Design review of an antibody Fv against a barstar domain protein

The target was a protein from Bacilli containing a barstar (barnase inhibitor) domain, and the sequence used may represent just one domain. The site was an acidic, largely helical surface with flanking loops and several hydrophobic side chains.

Target sequence: MIKNEISRVNTIDILELEKNAKKNECYIVNIRGGNIQTKKIFLELMTEKFLLPDSTGWDSFTDWMTDLSWIDNPCFCIIIKDYTDFLKKDIESKEIVMEIFKEDILPFWENGVTQTVVEGKPRSFKVYLVK

Starting Fv: VH: EVQLVESGAEVKKPGSSVKVSCKASGGSFSNYYISWVRQAPGQGLEWMGRILPLYDHLRYAQKFQGRVTITADESTSTAYMELSSLRSEDTAVYYCARAIGDDRLSTMDYWGQGTTVTVSS VL: QSALTQPASVSGSLGQSVTISCTGTSSDVERLRYVSWYQQHPGKAPNLMIYDSNRASGVSNRFSGSKSGNTASLTISGLQAEDEADYYCSSRGYGAITVFGGGTKLTVL

Computed backbone of the complex, before any changes:
């Protein structure tokens, strides 16, 4: 049974996490949290990293992140480095982003996809927050 | 001003299909999400699915998967909802509605007038 | 059974205030997001009134929306006869869909 979670990890764990993700052929996205300080910049980066068709708002971002049919990898792995500094200047957006992953994206790929997408298949989706 | 005009009332036999149209005017069509919502007599609103016409991007409620097909024709600014294998429980008013924006897909600010579909046994 | 729980009916006297609640169920909606409120008069399409704490264009400031925890509230002050209608909440639901509450009939006494 797939269990998708947001996990806090230390910097020393990153190399092993990336090696395991590569070994499993996961789609890996690295984010330098300190470089991301606004909603706009976050959405632009995620659009680039996940090859989203277009994402200019939270709801459409979430809708595309619960599709990802153009990415064939069997699993996803997001690593947010410098998490303390991530969206530090836009705390409201930081809370929204974490809520979207916890309540929408991760549960969708864990199980929700089987209910709302024709022949939908679960995929492991991990989010690592690095101190 | 944006307007959504739906096709006329329909009377159908059980086991048949119905296809309701929703023509948009007074604004852009292809880059707005269109939802379909039904309401059985004396009952509440029930979301069926949505489409983003520009990309044919679809999402269906689990209850209707396998029976509902939502499509759009950008050249005529018209969305369609087809419901197959009709039963008496599908007797309802069928609405199309447009989302207010891409940051609120669950907020519908323009609604069609509704199409009454009666399934008589 | 609706994914969002609303009282079946509420009532209030002319000039008073009434509050209609909308609560997410844990199985279909763990947390309310993008909450909207619709008014529906008999025989008419629903009409958007409130999204989060914002009033839709043309909606009286007698209508306000709020959210606390997993419960959203629509408050109508200074009740008028035309406020008598059915009211529905909506939210984003599990599986990236939209869900509605079961509706609340408001009676103005």
């Amino acid at each position: 049974m797939i269990k998708n979670e947001i996990s806090r990890v230390n910097t020393i764990d990153i190399l092993e996490l990336e090696k395991n993700a590569k070994k499993n052929e996961c789609y890996i996205v690295n984010i330098r949290g300190g470089n991301i300080q606004t909603k706009k910049i976050f959405l632009e980066l995620m659009t680039e990293k996940f090859l989203l068709p277009d994402s200019t708002g939270w709801d459409s971002f979430t809708d595309w992140m619960t599709d990802l049919s153009w990415i064939d990898n069997p699993c996803f792995c997001i690593i947010i480095k410098d998490y303390t500094d991530f969206l530090k200047k836009d705390i409201e957006s930081k809370e929204i982003v974490m809520e979207i992953f916890k309540e929408d994206i991760l549960p969708f790929w864990e199980n929700g996809v089987t209910q709302t997408v024709v022949e939908g298949k679960p995929r492991s989706f991990k989010v690592y927050l690095v101190k | 001003e944006v307007q959504l005009v739906e096709s006329g009332a329909e009377v159908k036999k059980p086991g048949s299909s119905v296809k309701v149209s929703c023509k948009a005017s007074g604004g852009s069509f292809s880059n707005y999400y269109i939802s379909w919502v039904r309401q059985a007599p004396g009952q509440g609103l029930e979301w069926m699915g949505r489409i983003l016409p520009l990309y044919d991007h679809l999402r269906y409620a689990q209850k209707f998967q396998g029976r509902v097909t939502i499509t759009a024709d950008e050249s005529t600014s018209t969305a369609y909802m087809e419901l197959s294998s009709l039963r008496s429980e599908d007797t309802a008013v069928y609405y199309c509605a447009r989302a207010i924006g891409d940051d609120r897909l669950s907020t519908m600010d323009y609604w069609g007038q509704g199409t009454t579909v009666t399934v008589s046994s | 059974q609706s994914a969002l729980t609303q009282p079946a009916s509420v009532s209030g006297s002319l000039g008073q205030s009434v509050t209609i609640s909308c609560t997410g169920t844990s199985s279909d909606v763990e947390r309310l997001r993008y909450v909207s409120w619709y008014q529906q008069h008999p025989g008419k399409a629903p009409n958007l009134m409130i999204y989060d704490s914002n009033r839709a264009s043309g909606v009286s400031n007698r209508f306000s929306g709020s959210k606390s925890g997993n419960t959203a509230s629509l408050t109508i002050s200074g009740l008028q006869a035309e406020d008598e209608a059915d009211y529905y909440c909506s939210s984003r639901g599990y599986g990236a869909i939209t869900v509605f509450g079961g509706g609340t009939k408001l009676t103005v006494l």

All structures and binding effects described here were computed, and none was measured. Numbering runs sequentially along each chain rather than by an antibody scheme. Binder residues are marked VH or VL, and unmarked residues belong to the target.

In the starting model, VH Tyr33, VH Arg50 and VH Arg59 converged on Asp63, while CDR-H3 lay along the stretch from Thr56 to Ser60. VL Arg92 paired with Asp59 and Asp104, and the rest of CDR-L3 reached toward Pro107 and Thr116. This design served as the first lead.

1. VH L105G + VL R92I was predicted to weaken binding greatly and was dropped. VH Leu105, in CDR-H3, had rested against Asp59 and Asp63, with a hydrogen bond from its backbone to Asp59. VL Arg92, in CDR-L3, had touched Thr62 and formed salt bridges to Asp59 and Asp104. The variant could not be placed reliably on the target. Lost leucine packing and lost positive charge were both plausible causes, but the pair did not separate them.

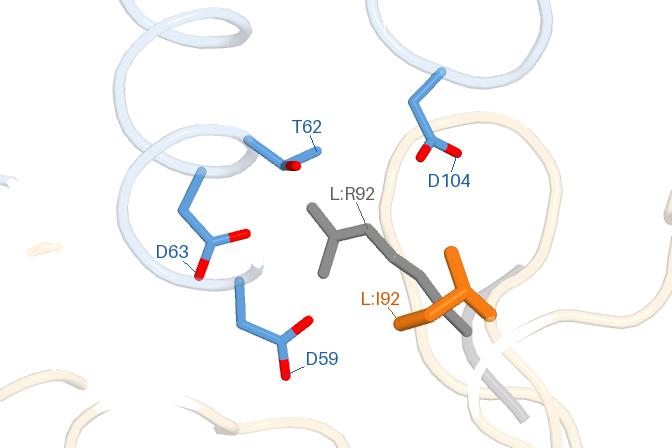
VL R92I is shown with the old side chain in gray, the new one in orange, and target residues Asp59, Thr62, Asp63 and Asp104 in blue. Throughout, dashed lines are the polar contacts of just the one model drawn; the text goes by what most predictions agree on, which may be fewer bonds.

2. VH R59N + VL R31H came out far behind the starting design in the prediction. VH Arg59, in CDR-H2, had made a salt bridge to Asp63 and hydrogen bonds to Thr66, while VL Arg31, in CDR-L1, had leaned on Glu103. No dependable binding arrangement emerged. Two shorter, largely neutral replacements probably matched the acidic surface less well, although neither could be blamed individually.

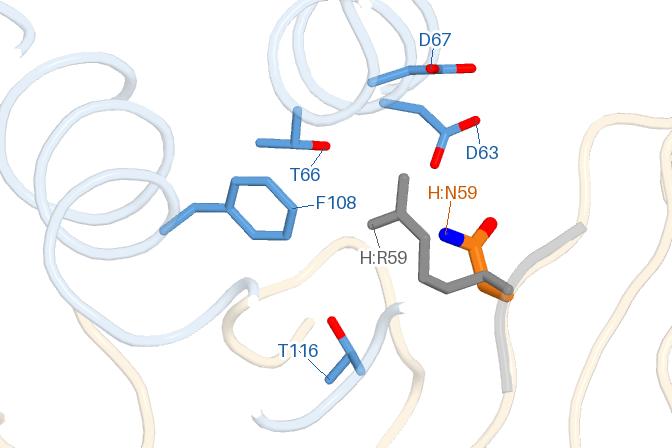
VH R59N is shown near Asp63, Thr66 and Asp67, with the variant laid onto the earlier design's pose.

3. VL G95P was superior by the score and became the current lead. In CDR-L3, the glycine's backbone hydrogen bond to Thr116 gave way to proline packing against Phe108 and Thr116. The ring offered nonpolar surface and may also have restrained the loop. Elsewhere, VH Tyr33 moved its hydrogen bond from Asp63 to Ser60, and VH Tyr55 gained one to the Pro53 backbone, so the benefit may not have been wholly local.

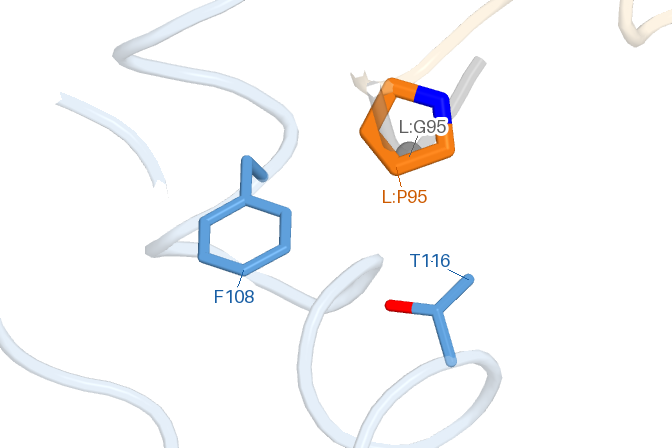
VL G95P is shown beside Phe108 and Thr116.

4. VH L105Y was far inferior to the current lead by the score. Tyrosine kept the backbone hydrogen bond and packing with Asp59 but lost the leucine's contact with Asp63. VH Tyr33 also switched back from Ser60 to Asp63, and VH Tyr55 lost its bond to Pro53. A long, rigid ring tipped with a hydroxyl apparently fitted this spot less well than leucine.

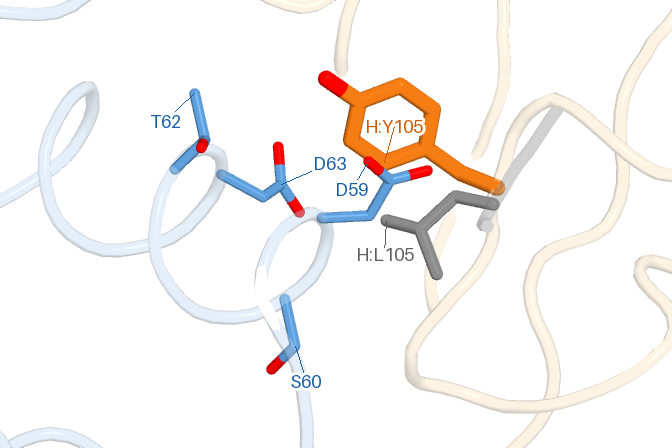
VH L105Y is shown with Asp59, Ser60, Thr62 and Asp63.

5. VL P95K was predicted to weaken binding sharply, so proline stayed. The ring that had lain against Phe108 and Thr116 was gone, and the model gave no trustworthy placement for the complex. A long, charged side chain was probably ill suited to this partly nonpolar patch, despite the acidity of the wider site.

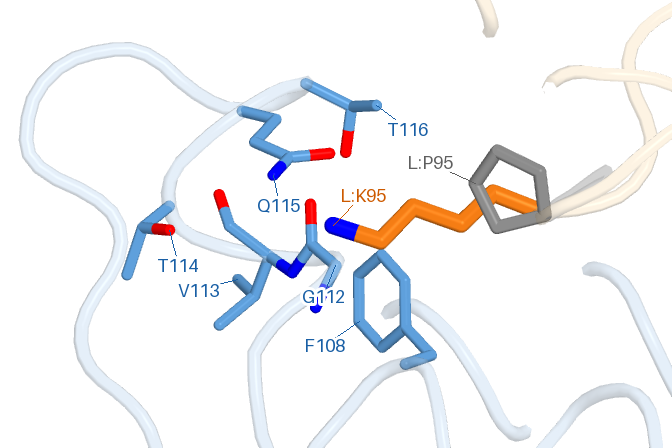
VL P95K is overlaid on the earlier design's pose, near Phe108 and the segment from Gly112 to Thr116.

6. VL Y94W came out behind in the prediction and was not kept. This CDR-L3 tyrosine had packed against Asp104, Pro107, Phe108 and Gly112 and hydrogen-bonded to the backbone of Pro107 and Phe108. Tryptophan preserved the packing but bonded to the backbone of Glu103 and Asp104 instead. The larger ring found no new packing partner, and its polar group may have been less well placed.

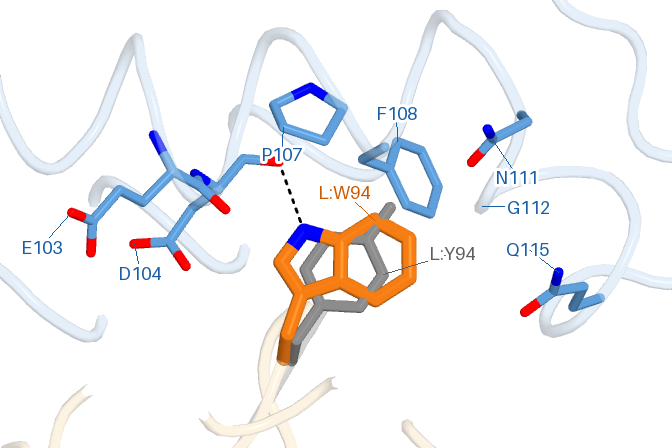
VL Y94W is shown among Glu103, Asp104, Pro107, Phe108 and Gly112.

7. VH Y33R + VL P95A was predicted to strengthen binding, and both mutations entered the current lead. In CDR-H1, the arginine retained the tyrosine's hydrogen bond and packing with Ser60 and added a salt bridge to Asp63. VL Ala95 exchanged the proline's contacts for packing against Thr66 and a backbone hydrogen bond to Asp104, while neighbouring VL Ala96 gained contact with Thr62. Better charge pairing and a reseated CDR-L3 could each have contributed, as neither mutation was tested alone.

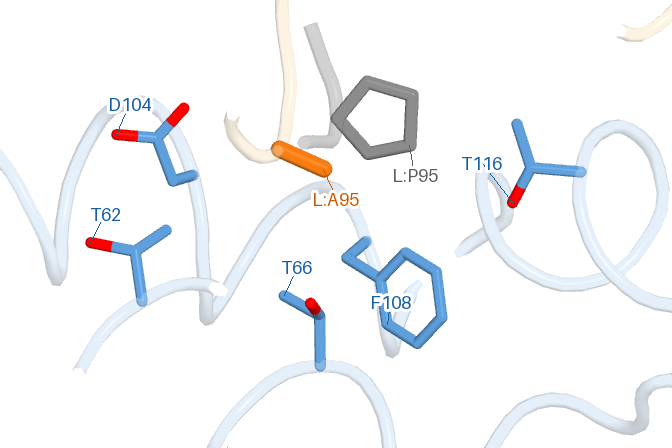
VL P95A is shown with Thr62, Thr66, Asp104, Phe108 and Thr116.

8. VH L105Y, now made in the updated lead, again fell far behind in the prediction. As before, tyrosine held on to Asp59 but gave up the packing against Asp63. VH Arg33 also stopped packing against Ser60, and VH His57 lost its hydrogen bond to Asp63. The same result in two backgrounds suggested a poor fit of tyrosine itself.

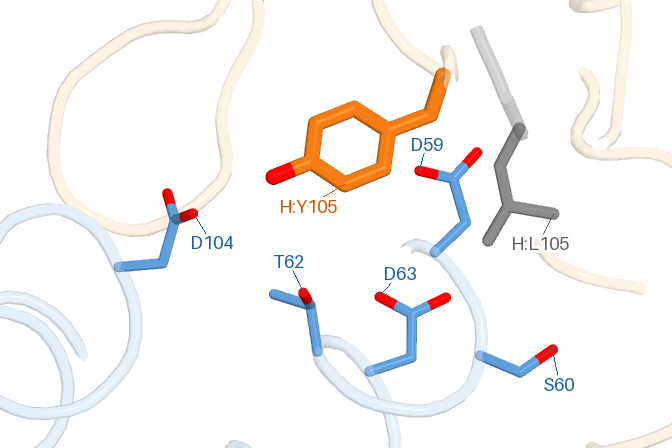
VH L105Y is shown near Asp59, Ser60, Thr62, Asp63 and Asp104.

9. VL A96V came out ahead in the prediction and was carried forward. The CDR-L3 alanine had touched Asp59 and Thr62, and valine kept both contacts while extending to Asp63. Its small branched side chain probably filled spare room against the helix. Farther away, VL Arg33 gained a salt bridge to Glu99 and VH Arg59 a hydrogen bond to the Thr66 backbone, although VH His57 lost contact with Asp63.

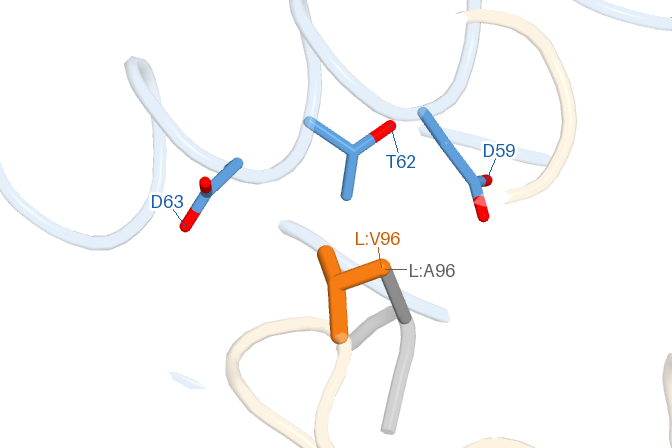
VL A96V is shown against Asp59, Thr62 and Asp63.

10. VL Y94H was inferior by the score, leaving the current lead unchanged. Tyrosine had covered Pro107, Phe108 and Gly112, whereas histidine only grazed Glu103. The smaller, more polar ring seemed unable to occupy that nonpolar patch. Together with the tryptophan result, this pointed to a preference for tyrosine's particular size and shape.

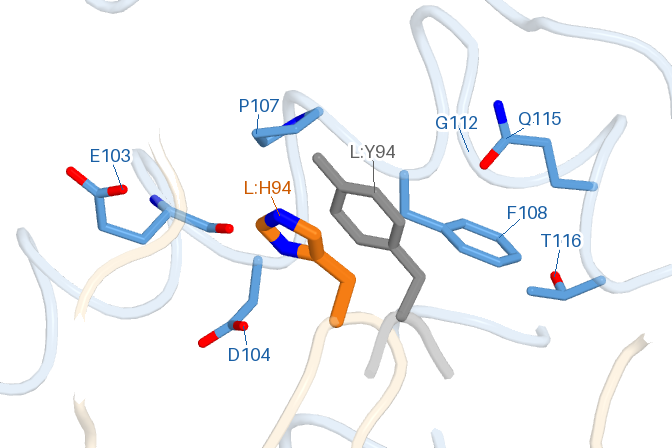
VL Y94H is shown with Glu103, Asp104, Pro107, Phe108 and Gly112.

11. VL R92D + VL Y94H was predicted to weaken binding severely and was set aside. The arginine's salt bridges to Asp59 and Asp104 vanished, and the new aspartate put a negative charge close to Asp59. Histidine bonded to the Glu103 backbone but again lacked the tyrosine's packing. Because the histidine alone had cost less in the same lead, the charge reversal probably accounted for the additional loss.

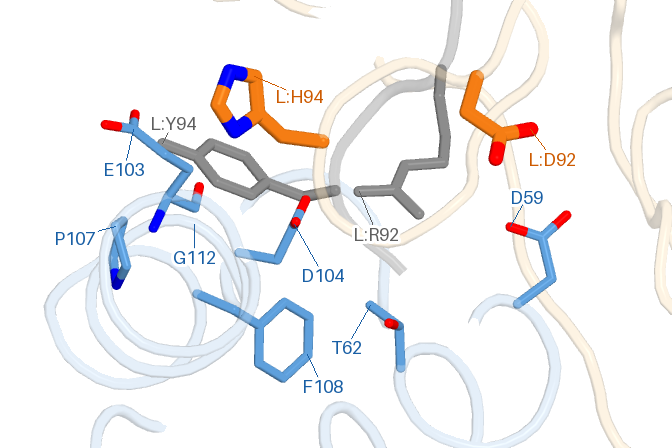
VL R92D + VL Y94H is shown with Asp59, Thr62, Glu103, Asp104, Pro107 and Phe108.

12. VH L105F came out behind the current lead in the prediction. Phenylalanine kept the backbone bond to Asp59 and the packing with Asp59 and Asp63, and it also reached Ser60, so its own contacts did not explain the decline. The ring may have disturbed its neighbours, since VH Asp102 lost its hold on Thr56 and VH Arg33 its packing against Ser60. The penalty was smaller than with tyrosine, which had lost the Asp63 contact.

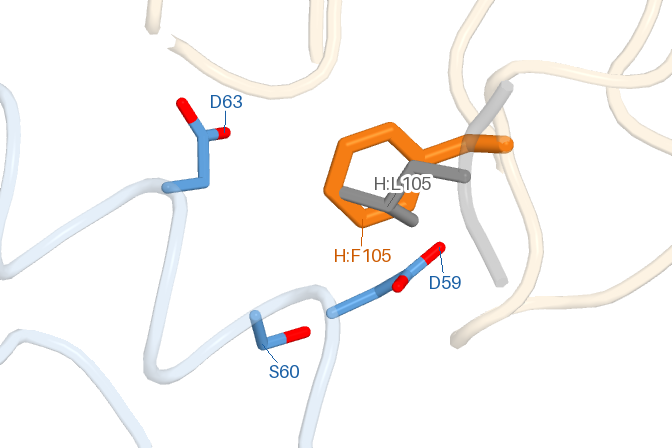
VH L105F is shown beside Asp59, Ser60 and Asp63.

13. VH D103H was much inferior by the score and was discarded. This CDR-H3 aspartate had formed a salt bridge with Lys39 and a hydrogen bond to the Trp58 backbone. Histidine merely rested against Gly57, and the salt bridge between VH Arg33 and Asp63 also disappeared. A negative charge appeared useful here because it faced a basic residue within an otherwise acidic site.

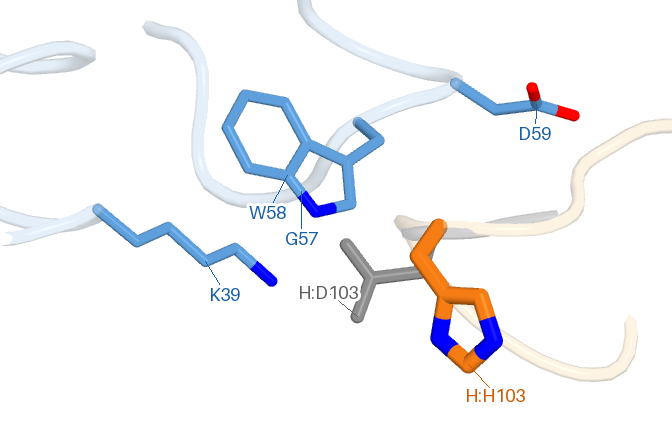
VH D103H is shown with Lys39, Gly57, Trp58 and Asp59.

14. VH R50Q + VH S106K ended far behind in the prediction and was not adopted. In CDR-H2, glutamine lost the arginine's salt bridge to Asp63 and found no lasting partner. In CDR-H3, lysine replaced a serine that had only brushed Asp59 and made its own bridge to Asp63. The Fv shifted on the target, and VH Tyr55 lost its bond to Pro53 and its packing against Asp54. Supplying the charge from another loop apparently did not preserve the geometry, though the effects of the two mutations could not be separated.

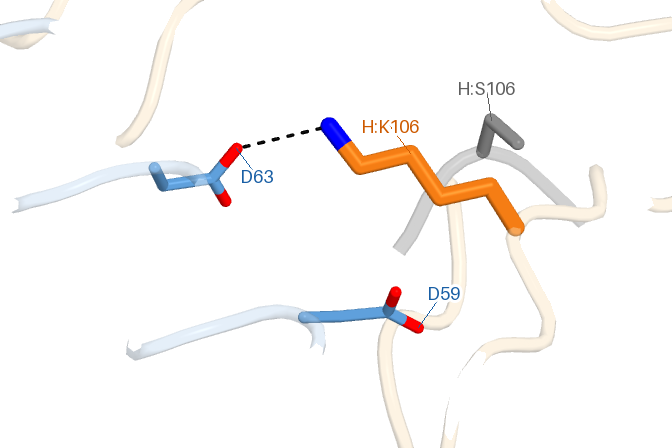
VH S106K is shown near Asp59 and Asp63.

The best design overall was variant 9, which differed from the start by VH Y33R + VL G95A + VL A96V. It was far superior to the starting Fv by the score, and its interface was predicted with confidence.

Final Fv: VH: EVQLVESGAEVKKPGSSVKVSCKASGGSFSNYRISWVRQAPGQGLEWMGRILPLYDHLRYAQKFQGRVTITADESTSTAYMELSSLRSEDTAVYYCARAIGDDRLSTMDYWGQGTTVTVSS VL: QSALTQPASVSGSLGQSVTISCTGTSSDVERLRYVSWYQQHPGKAPNLMIYDSNRASGVSNRFSGSKSGNTASLTISGLQAEDEADYYCSSRGYAVITVFGGGTKLTVL

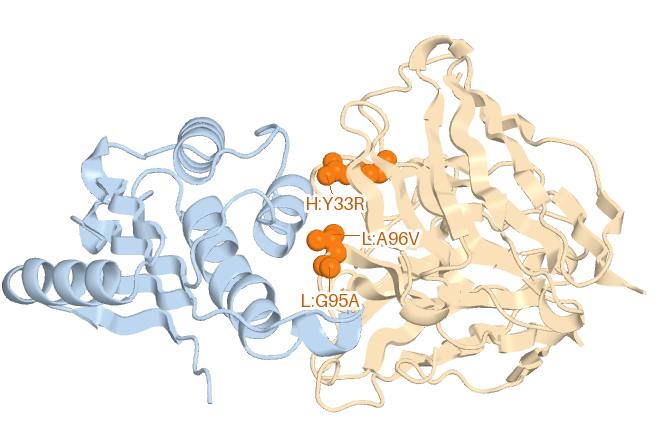
The final complex is shown with the target in pale blue, the binder in pale orange, and side chains that differ from the start as orange spheres.

Taken together, the predictions favored positive charge placed precisely against the target's acids: VH Arg33, VH Arg50 and VH Arg59 around Asp63, VL Arg92 between Asp59 and Asp104, and VL Arg33 beside Glu99 and Asp104. Support for these came from modelled contacts and paired mutations, so their individual weights remained uncertain. Opposite Lys39, the preference reversed to an acid, VH Asp103.

Around those charges, the models preferred closely fitted packing: leucine at VH 105, valine at VL 96, tyrosine at VL 94 over Pro107 and Phe108, and a compact nonpolar residue, alanine or proline, at VL 95. CDR-H2 packing against Trp64 and VH framework contacts near Val118 completed the interface but were not varied. The predictions argued against aromatic rings at VH 105, lysine at VL 95, histidine or tryptophan at VL 94, an acid at VL 92, and removing or relocating the established salt bridges.